The target is a bacterial DUF503 domain-containing protein.

Target sequence: MIIGVRTFDLYIPGCRSLKEKRFVVKSLRDKIRSRFNVSVAEVDHHDLWQRVKIAVVVVNTSADYTNGLLDKVLQIVESERRVNIIEIQTELL

Starting nanobody, numbered sequentially like the target: QVQLQESGGGLVQAGGSLRLSCAASGGTINLLLMGWFRQAPGKEREFVAASSRAGANTYYADSVRGRFTISRDNAKNTVYLEMNSLKPEDTAVYYCAAARRFIKEKVTAEGVSFWGQGTQVTVSS

Co-folded model of the target and the binder:
């Protein structure tokens, strides 16, 4: 059993309220979940308008498949024009 | 740790083109921001171009926008800089750079984790 975890520390330039941040985060989360069977959660920076950390978690039997899936998620996050990635961390358990 | 090796530098006439390559070893680049800096004699090392980790976004210094193109091939662990319409002021040592963190609004040498050895580009008038 392989548990893949990738965290994305995100900057949201021009975001002016927590309501606006929640809209951006929900949109991104929905895009990810519509394409992949993964769990997505906001895990840090809850009180900041222009920061959010999200975690993407997947369970699989193959490390190569898990990394490939997480790399496709990375492409979705990088294509979201409203966010910039500050830092990524990855763990396979 | 990641080691970076540039190639493709040389002498070219103004208006000409060069393609720089940067091969990475000792680790993969797929989670790294990759970019190019350059340093002319007597000047500070300056930002040229950067590519996001998956290549979805690219960033350029104003002085090269529209003339230079950065690309990456993560499967080949390699980054490229296509340089067109070269000018004498593009003459510099070009360095491949890798970072875990830098924000596109403030791309500075201080944020770079790994540097290449550099390749000389000389543009004659």
């Amino acid at each position: 059993m392989i548990i893949g975890v990738r965290t994305f520390d995100l900057y949201i330039p021009g975001c002016r309220s927590l309501k606006e941040k929640r809209f951006v985060v929900k949109s991104l989360r929905d895009k990810i979940r519509s394409r992949f069977n993964v769990s997505v959660a906001e895990v840090d920076h809850h009180d900041l308008w222009q920061r959010v950390k999200i975690a993407v978690v997947v369970v699989n039997t193959s490390a190569d498949y898990t990394n490939g899936l997480l790399d496709k998620v990375l492409q979705i996050v990088e294509s979201e024009r409203r966010v910039n990635i500050i830092e990524i961390q990855t763990e396979l358990l | 740790q990641v080691q970076l090796q540039e190639s493709g530098g040389g002498l070219v006439q103004a208006g000409g083109s060069l393609r720089l390559s940067c091969a990475a070893s000792g680790g993969t680049i797929n989670l790294l921001l990759m970019g190019w800096f350059r340093q002319a004699p007597g000047k500070e090392r300056e930002f040229v171009a950067a590519s996001s980790r998956a290549g979805a976004n690219t960033y350029y210094a104003d002085s090269v926008r529209g003339r230079f193109t950065i690309s990456r091939d993560n499967a080949k662990n390699t980054v490229y800089l296509e340089m067109n319409s070269l000018k004498p002021e593009d003459t510099a040592v070009y360095y491949c750079a890798a970072a875990r963190r830098f924000i596109k609004e403030k791309v500075t040498a201080e944020g770079v984790s790994f540097w290449g050895q550099g390749t000389q580009v000389t543009v004659s008038s």

All structures, and all verdicts on whether a substitution strengthens, weakens or preserves binding, are computed rather than measured.

## Candidate 1: L31Q

Is predicted binding worse or better with L31Q in the nanobody's CDR1? Worse. Leucine grazes the target's R6, L74 and T90, whereas the glutamine variant has no reliable placement. A polar amide may suit this partly nonpolar patch poorly. The starting design remains the current lead.

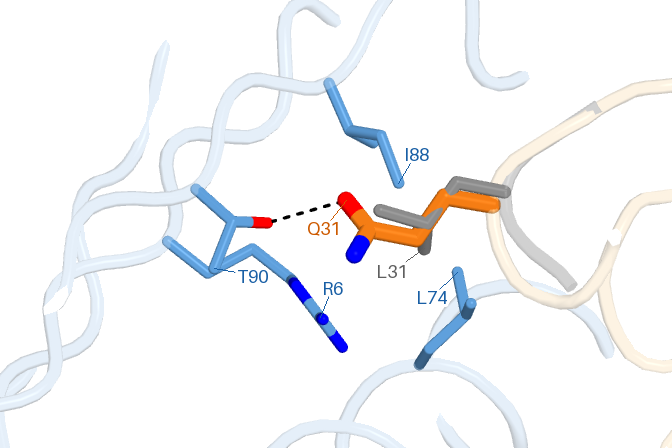
L31Q near the target's R6, L74, I88 and T90, with the old side chain gray, the new one orange and target residues blue. Dashes in these pictures mark polar contacts in a single prediction; the text goes by what most predictions agree on, which may be fewer bonds.

## Candidate 2: R53T and A56M

Are R53T and A56M, both in CDR2, expected to enhance or reduce affinity? To reduce it. Both original residues hydrogen-bond through their backbones to the target's E78; R53 also rests against I88, and A56 against E78. The variant cannot be positioned confidently, and either substitution could be responsible.

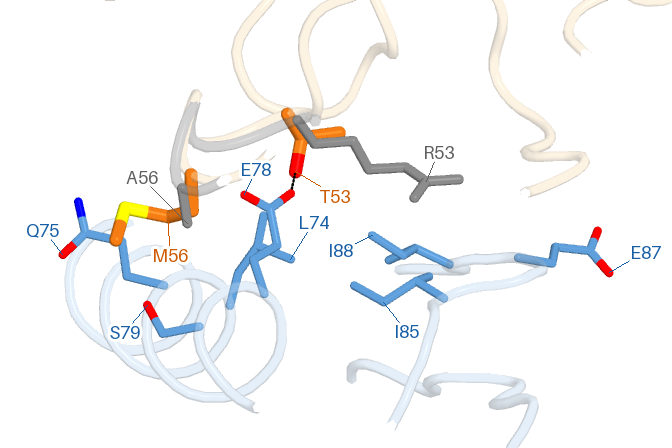
R53T and A56M near the target's L74, E78 and I88.

## Candidate 3: R53D and A56G

Is R53D with A56G a predicted gain, loss or neutral change? A loss, with no dependable model of the complex. Aspartate brings negative charge near the target's acidic E78, while glycine removes the methyl group that lay against it. Either might unsettle CDR2.

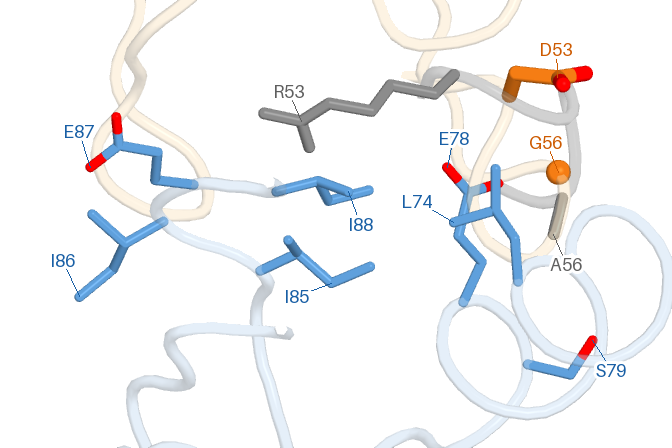
R53D and A56G laid onto the earlier design's pose, near the target's E78 and I88.

## Candidate 4: N57R and I103Y

How does modelled binding shift, if at all, with N57R in CDR2 and I103Y in CDR3? It shifts upward. N57 hydrogen-bonds to the backbone of the target's E78; the longer arginine keeps that bond and also reaches the backbone of E80 and V83, as well as N84. Y103 settles against the target's I86, where isoleucine had no lasting contact. Either or both may help, and the pair enters the current lead.

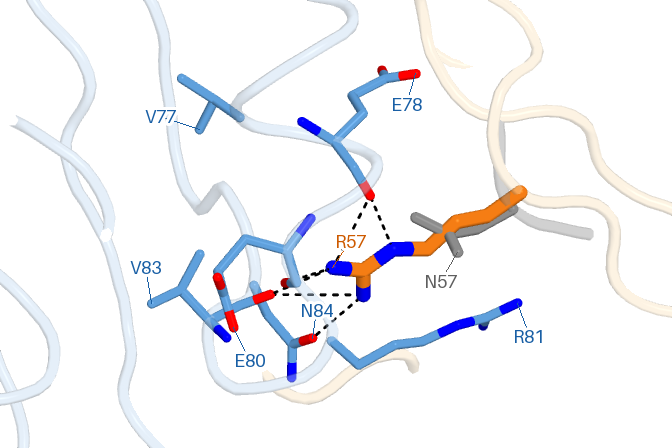
N57R near the target's E78, E80, V83 and N84.

## Candidate 5: Y103F

Could Y103F boost affinity? No, binding is predicted to stay about level. Without the hydroxyl, the ring loses steady contact with the target's I86, and the binder's R53 loses a hydrogen bond to that residue's backbone. These contacts appear dispensable, though the current lead keeps tyrosine.

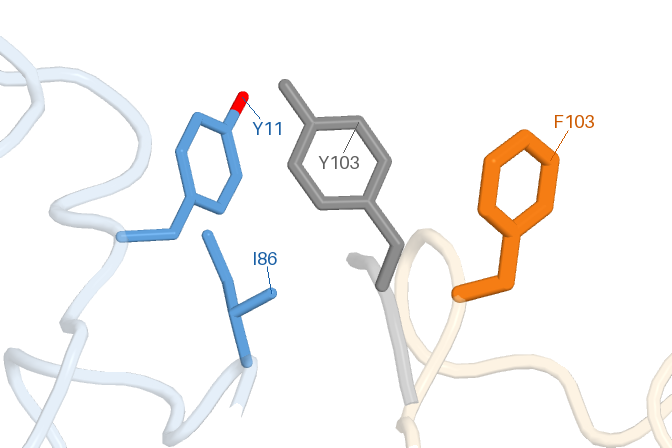
Y103F near the target's Y11 and I86.

## Candidate 6: S52N

Is predicted binding worse or better with S52N in CDR2? Much worse. Serine hydrogen-bonds to the target's E78, and with asparagine no convincing arrangement emerges. An amide can also donate hydrogen bonds, so the trouble may be its greater size or different geometry.

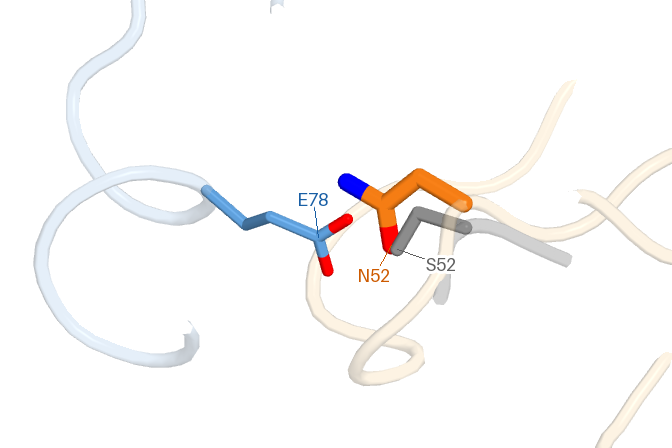
S52N beside the target's E78.

## Candidate 7: A56V

Is A56V expected to enhance or reduce affinity? To enhance it. Like alanine, valine lies against the target's E78 and bonds to it through the backbone, while the binder's G55 loses its own bond to E78. The contacts do not explain the gain, although a compact, branched side chain may fit the helix surface more snugly. V56 joins the current lead.

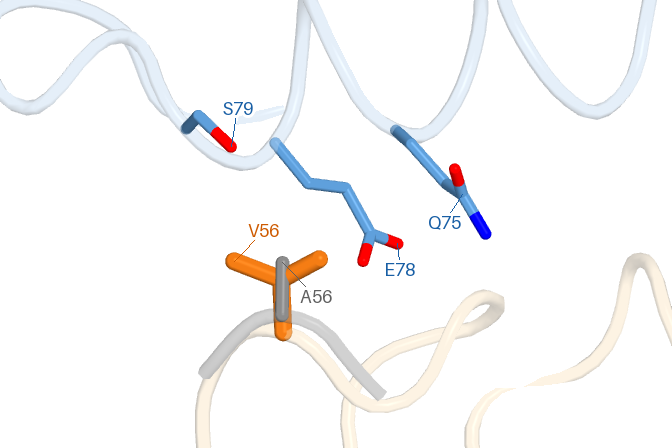
A56V near the target's Q75, E78 and S79.

## Candidate 8: V56P and Y103V

Is V56P with Y103V a predicted gain, loss or neutral change? A large loss, leaving the binder's position uncertain. Proline lacks the backbone NH that V56 can offer the target's E78, and valine at 103 removes a ring that only brushes the target's I86. Proline is the likelier cause, but it is not tested alone.

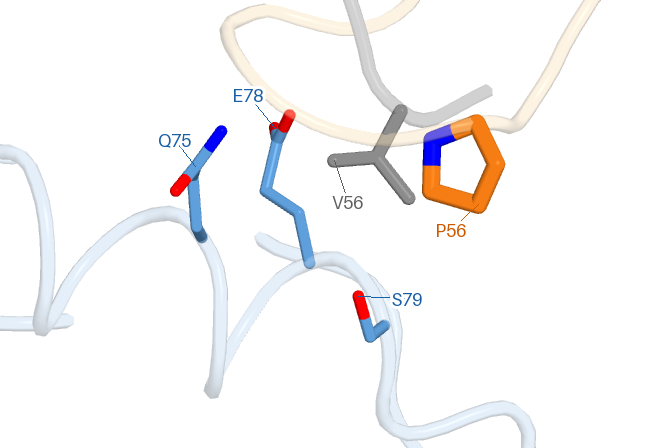
V56P near the target's Q75, E78 and S79.

## Candidate 9: R57K and F102L

How does modelled binding shift with R57K and the CDR3 substitution F102L? It shifts downward. Lysine keeps the hydrogen bonds to the target's E80, V83 and N84 but misses the backbone of E78. L102 preserves phenylalanine's backbone-to-backbone bond with the target's I86. Arginine's broader hydrogen-bonding group may matter, though losing the ring could also contribute.

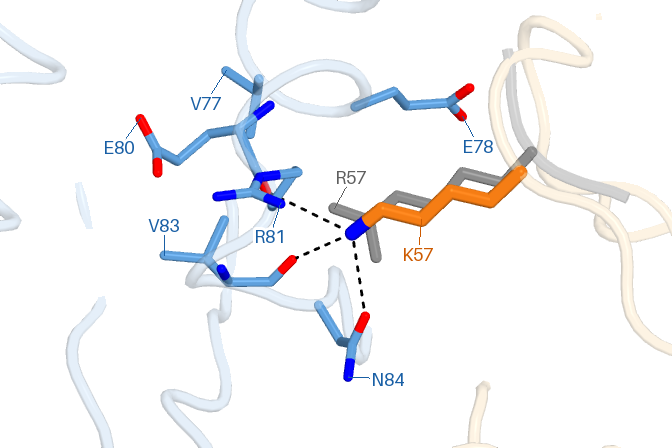
R57K near the target's E78, E80, V83 and N84.

## Candidate 10: N30Q and R57Y

Could N30Q in CDR1, together with R57Y, boost affinity? No, binding is predicted to fall sharply, and the complex cannot be modelled with confidence. Glutamine lengthens a side chain that hydrogen-bonds to the target's D71. Tyrosine seems unlikely to reproduce arginine's bonds along the target's E78 to N84 stretch, but the two effects cannot be separated.

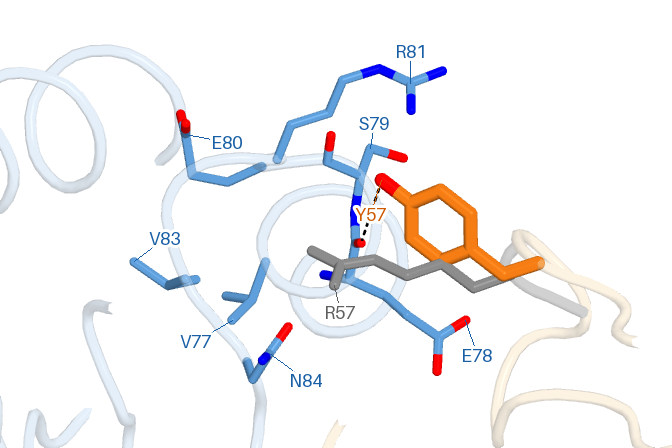
R57Y near the target's E78, E80, V83 and N84.

## Candidate 11: V56R

Is predicted binding worse or better with V56R? Worse. Arginine retains valine's contacts with the target's E78 and adds packing and a hydrogen bond with Q75. Those additions do not account for the decline; perhaps a long, flexible side chain is costly to hold in place here.

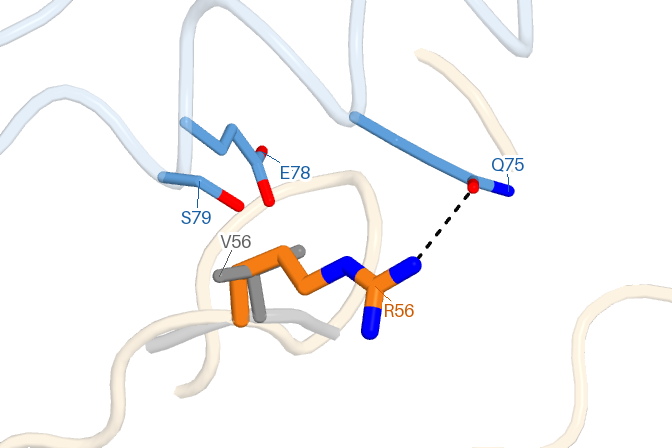
V56R near the target's Q75, E78 and S79.

## Candidate 12: S52Y

Is S52Y expected to enhance or reduce affinity? To reduce it greatly. Serine's hydrogen bond to the target's E78 gives way to a complex with no trustworthy geometry. Tyrosine carries its hydroxyl much farther out, and together with S52N this suggests there is room only for a small side chain.

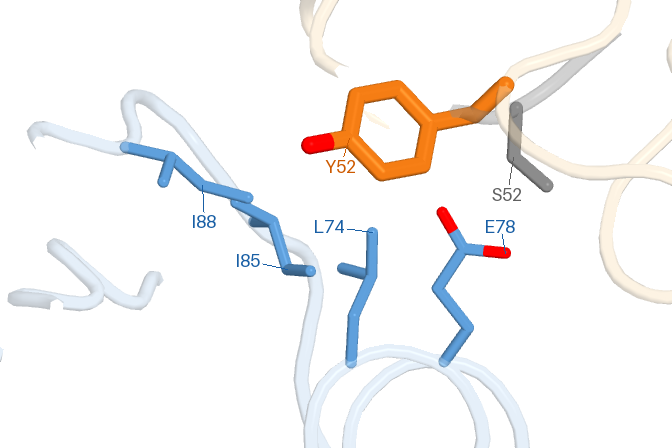
S52Y laid onto the earlier design's pose, near the target's L74, E78, I85 and I88.

## Candidate 13: V56S

Is V56S a predicted gain, loss or neutral change? A loss. Serine keeps the backbone bond to the target's E78 but trades valine's packing for a side-chain hydrogen bond. The binder's A54 also loses contact with the target's L74. Compact nonpolar packing seems more valuable here than another polar bond.

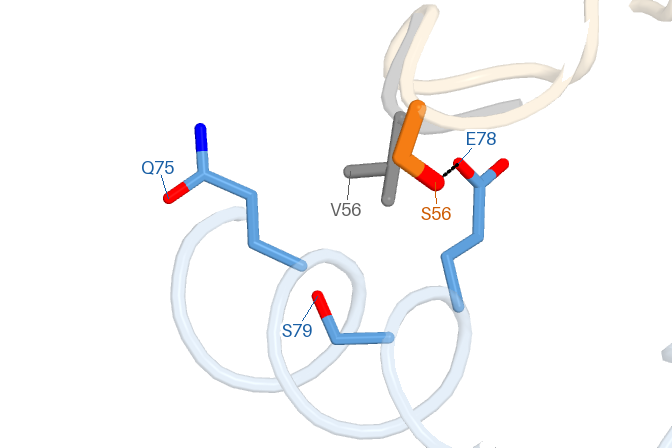
V56S near the target's Q75, E78 and S79.

## Candidate 14: L31Y

How does modelled binding shift with L31Y? It shifts downward. Leucine only skims the target's R6, L74, I88 and T90, whereas tyrosine presses against R6, L74 and I88 and hydrogen-bonds to R6 and D71. Elsewhere, however, the binder's A54 loses the target's Q75, and its E105 loses N84. The ring may gain local contacts by displacing the other loops.

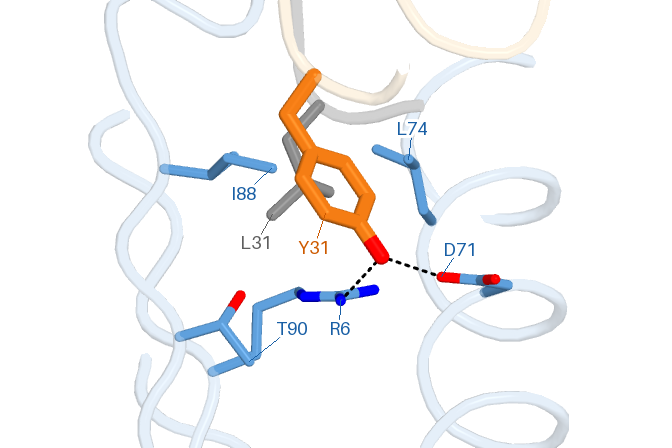
L31Y near the target's R6, D71, L74, I88 and T90.

## Candidate 15: L31F

Could L31F boost affinity? No, it is predicted to weaken binding. Phenylalanine leans on the target's R6 alone, in place of leucine's light, wider contact, and the binder's E105 again stops packing against the target's N84. With glutamine and both rings faring worse, a medium aliphatic side chain appears to fit best.

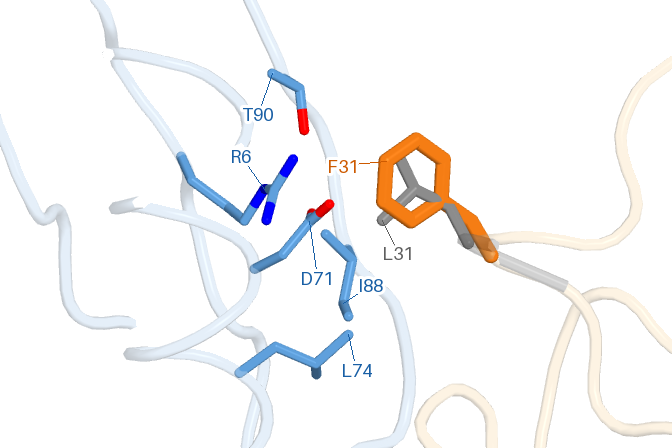
L31F near the target's R6, D71, L74, I88 and T90.

## Candidate 16: L32V

Is predicted binding worse or better with L32V in CDR1? Much better. Leucine has no stable contact, but valine nestles against the target's E87 and I88. The binder's I29 now meets the target's T90, and its N30 rests on I88 and hydrogen-bonds to Q89. In exchange, the binder's R53 gives up I86 and I88, and its E105 loses a hydrogen bond to N84. The shorter side chain probably lets CDR1 sit closer to this target strand. V32 enters the current lead.

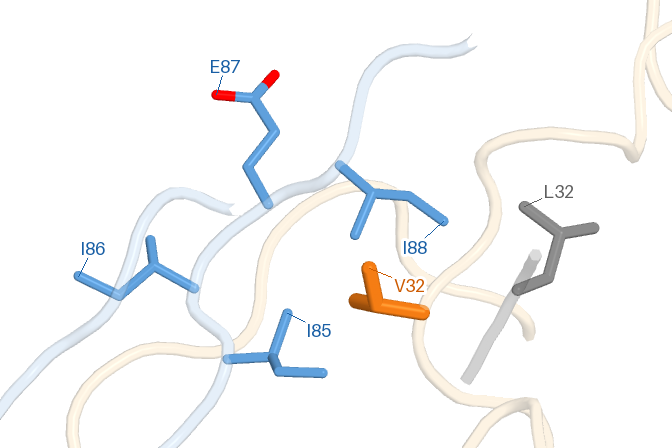
L32V near the target's I85, I86, E87 and I88.

## Candidate 17: K104T and E105T

Are K104T and E105T in CDR3 expected to enhance or reduce affinity? To reduce it. K104 lies against the target's Y11 and E105 against N84, whereas T104 has no consistent contact and T105 only grazes N84. Threonine may be too short at either position, so neither substitution is kept.

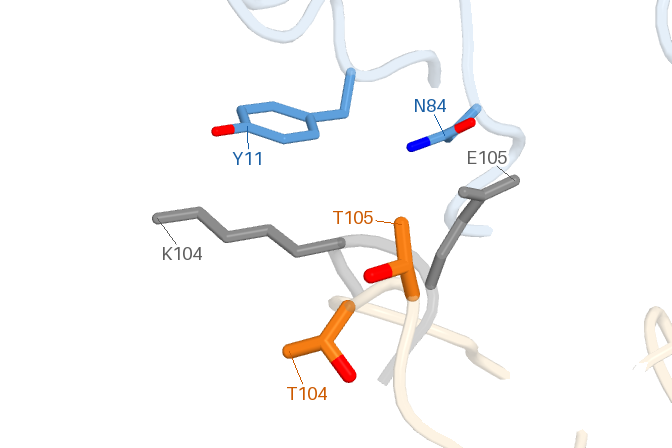
K104T and E105T near the target's Y11 and N84.

## What does this target want from a binder?

The best design is candidate 16, which carries L32V, A56V, N57R and I103Y and is predicted to bind far better than the start.

Final sequence: QVQLQESGGGLVQAGGSLRLSCAASGGTINLVLMGWFRQAPGKEREFVAASSRAGVRTYYADSVRGRFTISRDNAKNTVYLEMNSLKPEDTAVYYCAAARRFYKEKVTAEGVSFWGQGTQVTVSS

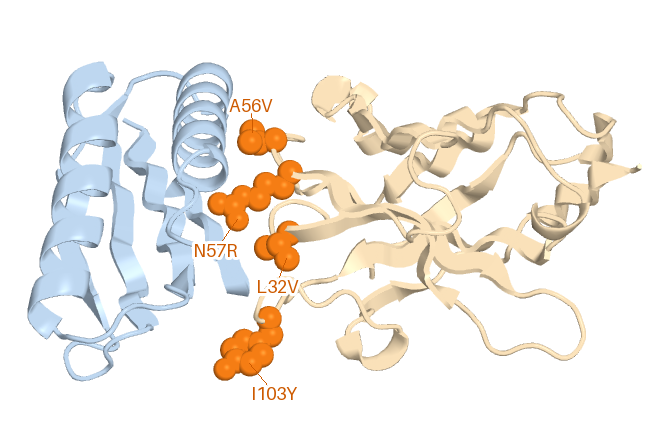
The final complex, with the target pale blue, the binder pale orange and side chains that differ from the start as orange spheres.

The predictions favor a CDR2 that surrounds the target's helical E78 with hydrogen bonds, from a small serine at 52 and the backbones of 53, 54 and 56. Position 56 does best with compact, nonpolar valine. Arginine at 57 reaches the target's backbone just beyond the helix, though it is only tested alongside other substitutions.

Along the target's strand from N84 to T90, the models favor valine at binder position 32, with I29 and N30 close by and leucine retained at 31. In CDR3, R100 and R101 form salt bridges with the target's E87, F102 pairs with the backbone of I86, and the long side chains at 104 and 105 reach Y11 and N84. Position 103 accepts tyrosine or phenylalanine.

The predictions argue against larger residues at 52, glutamine or aromatic rings at 31, and serine, arginine or probably proline at 56. Added local contacts are no guarantee of better predicted binding, especially when other loops lose theirs.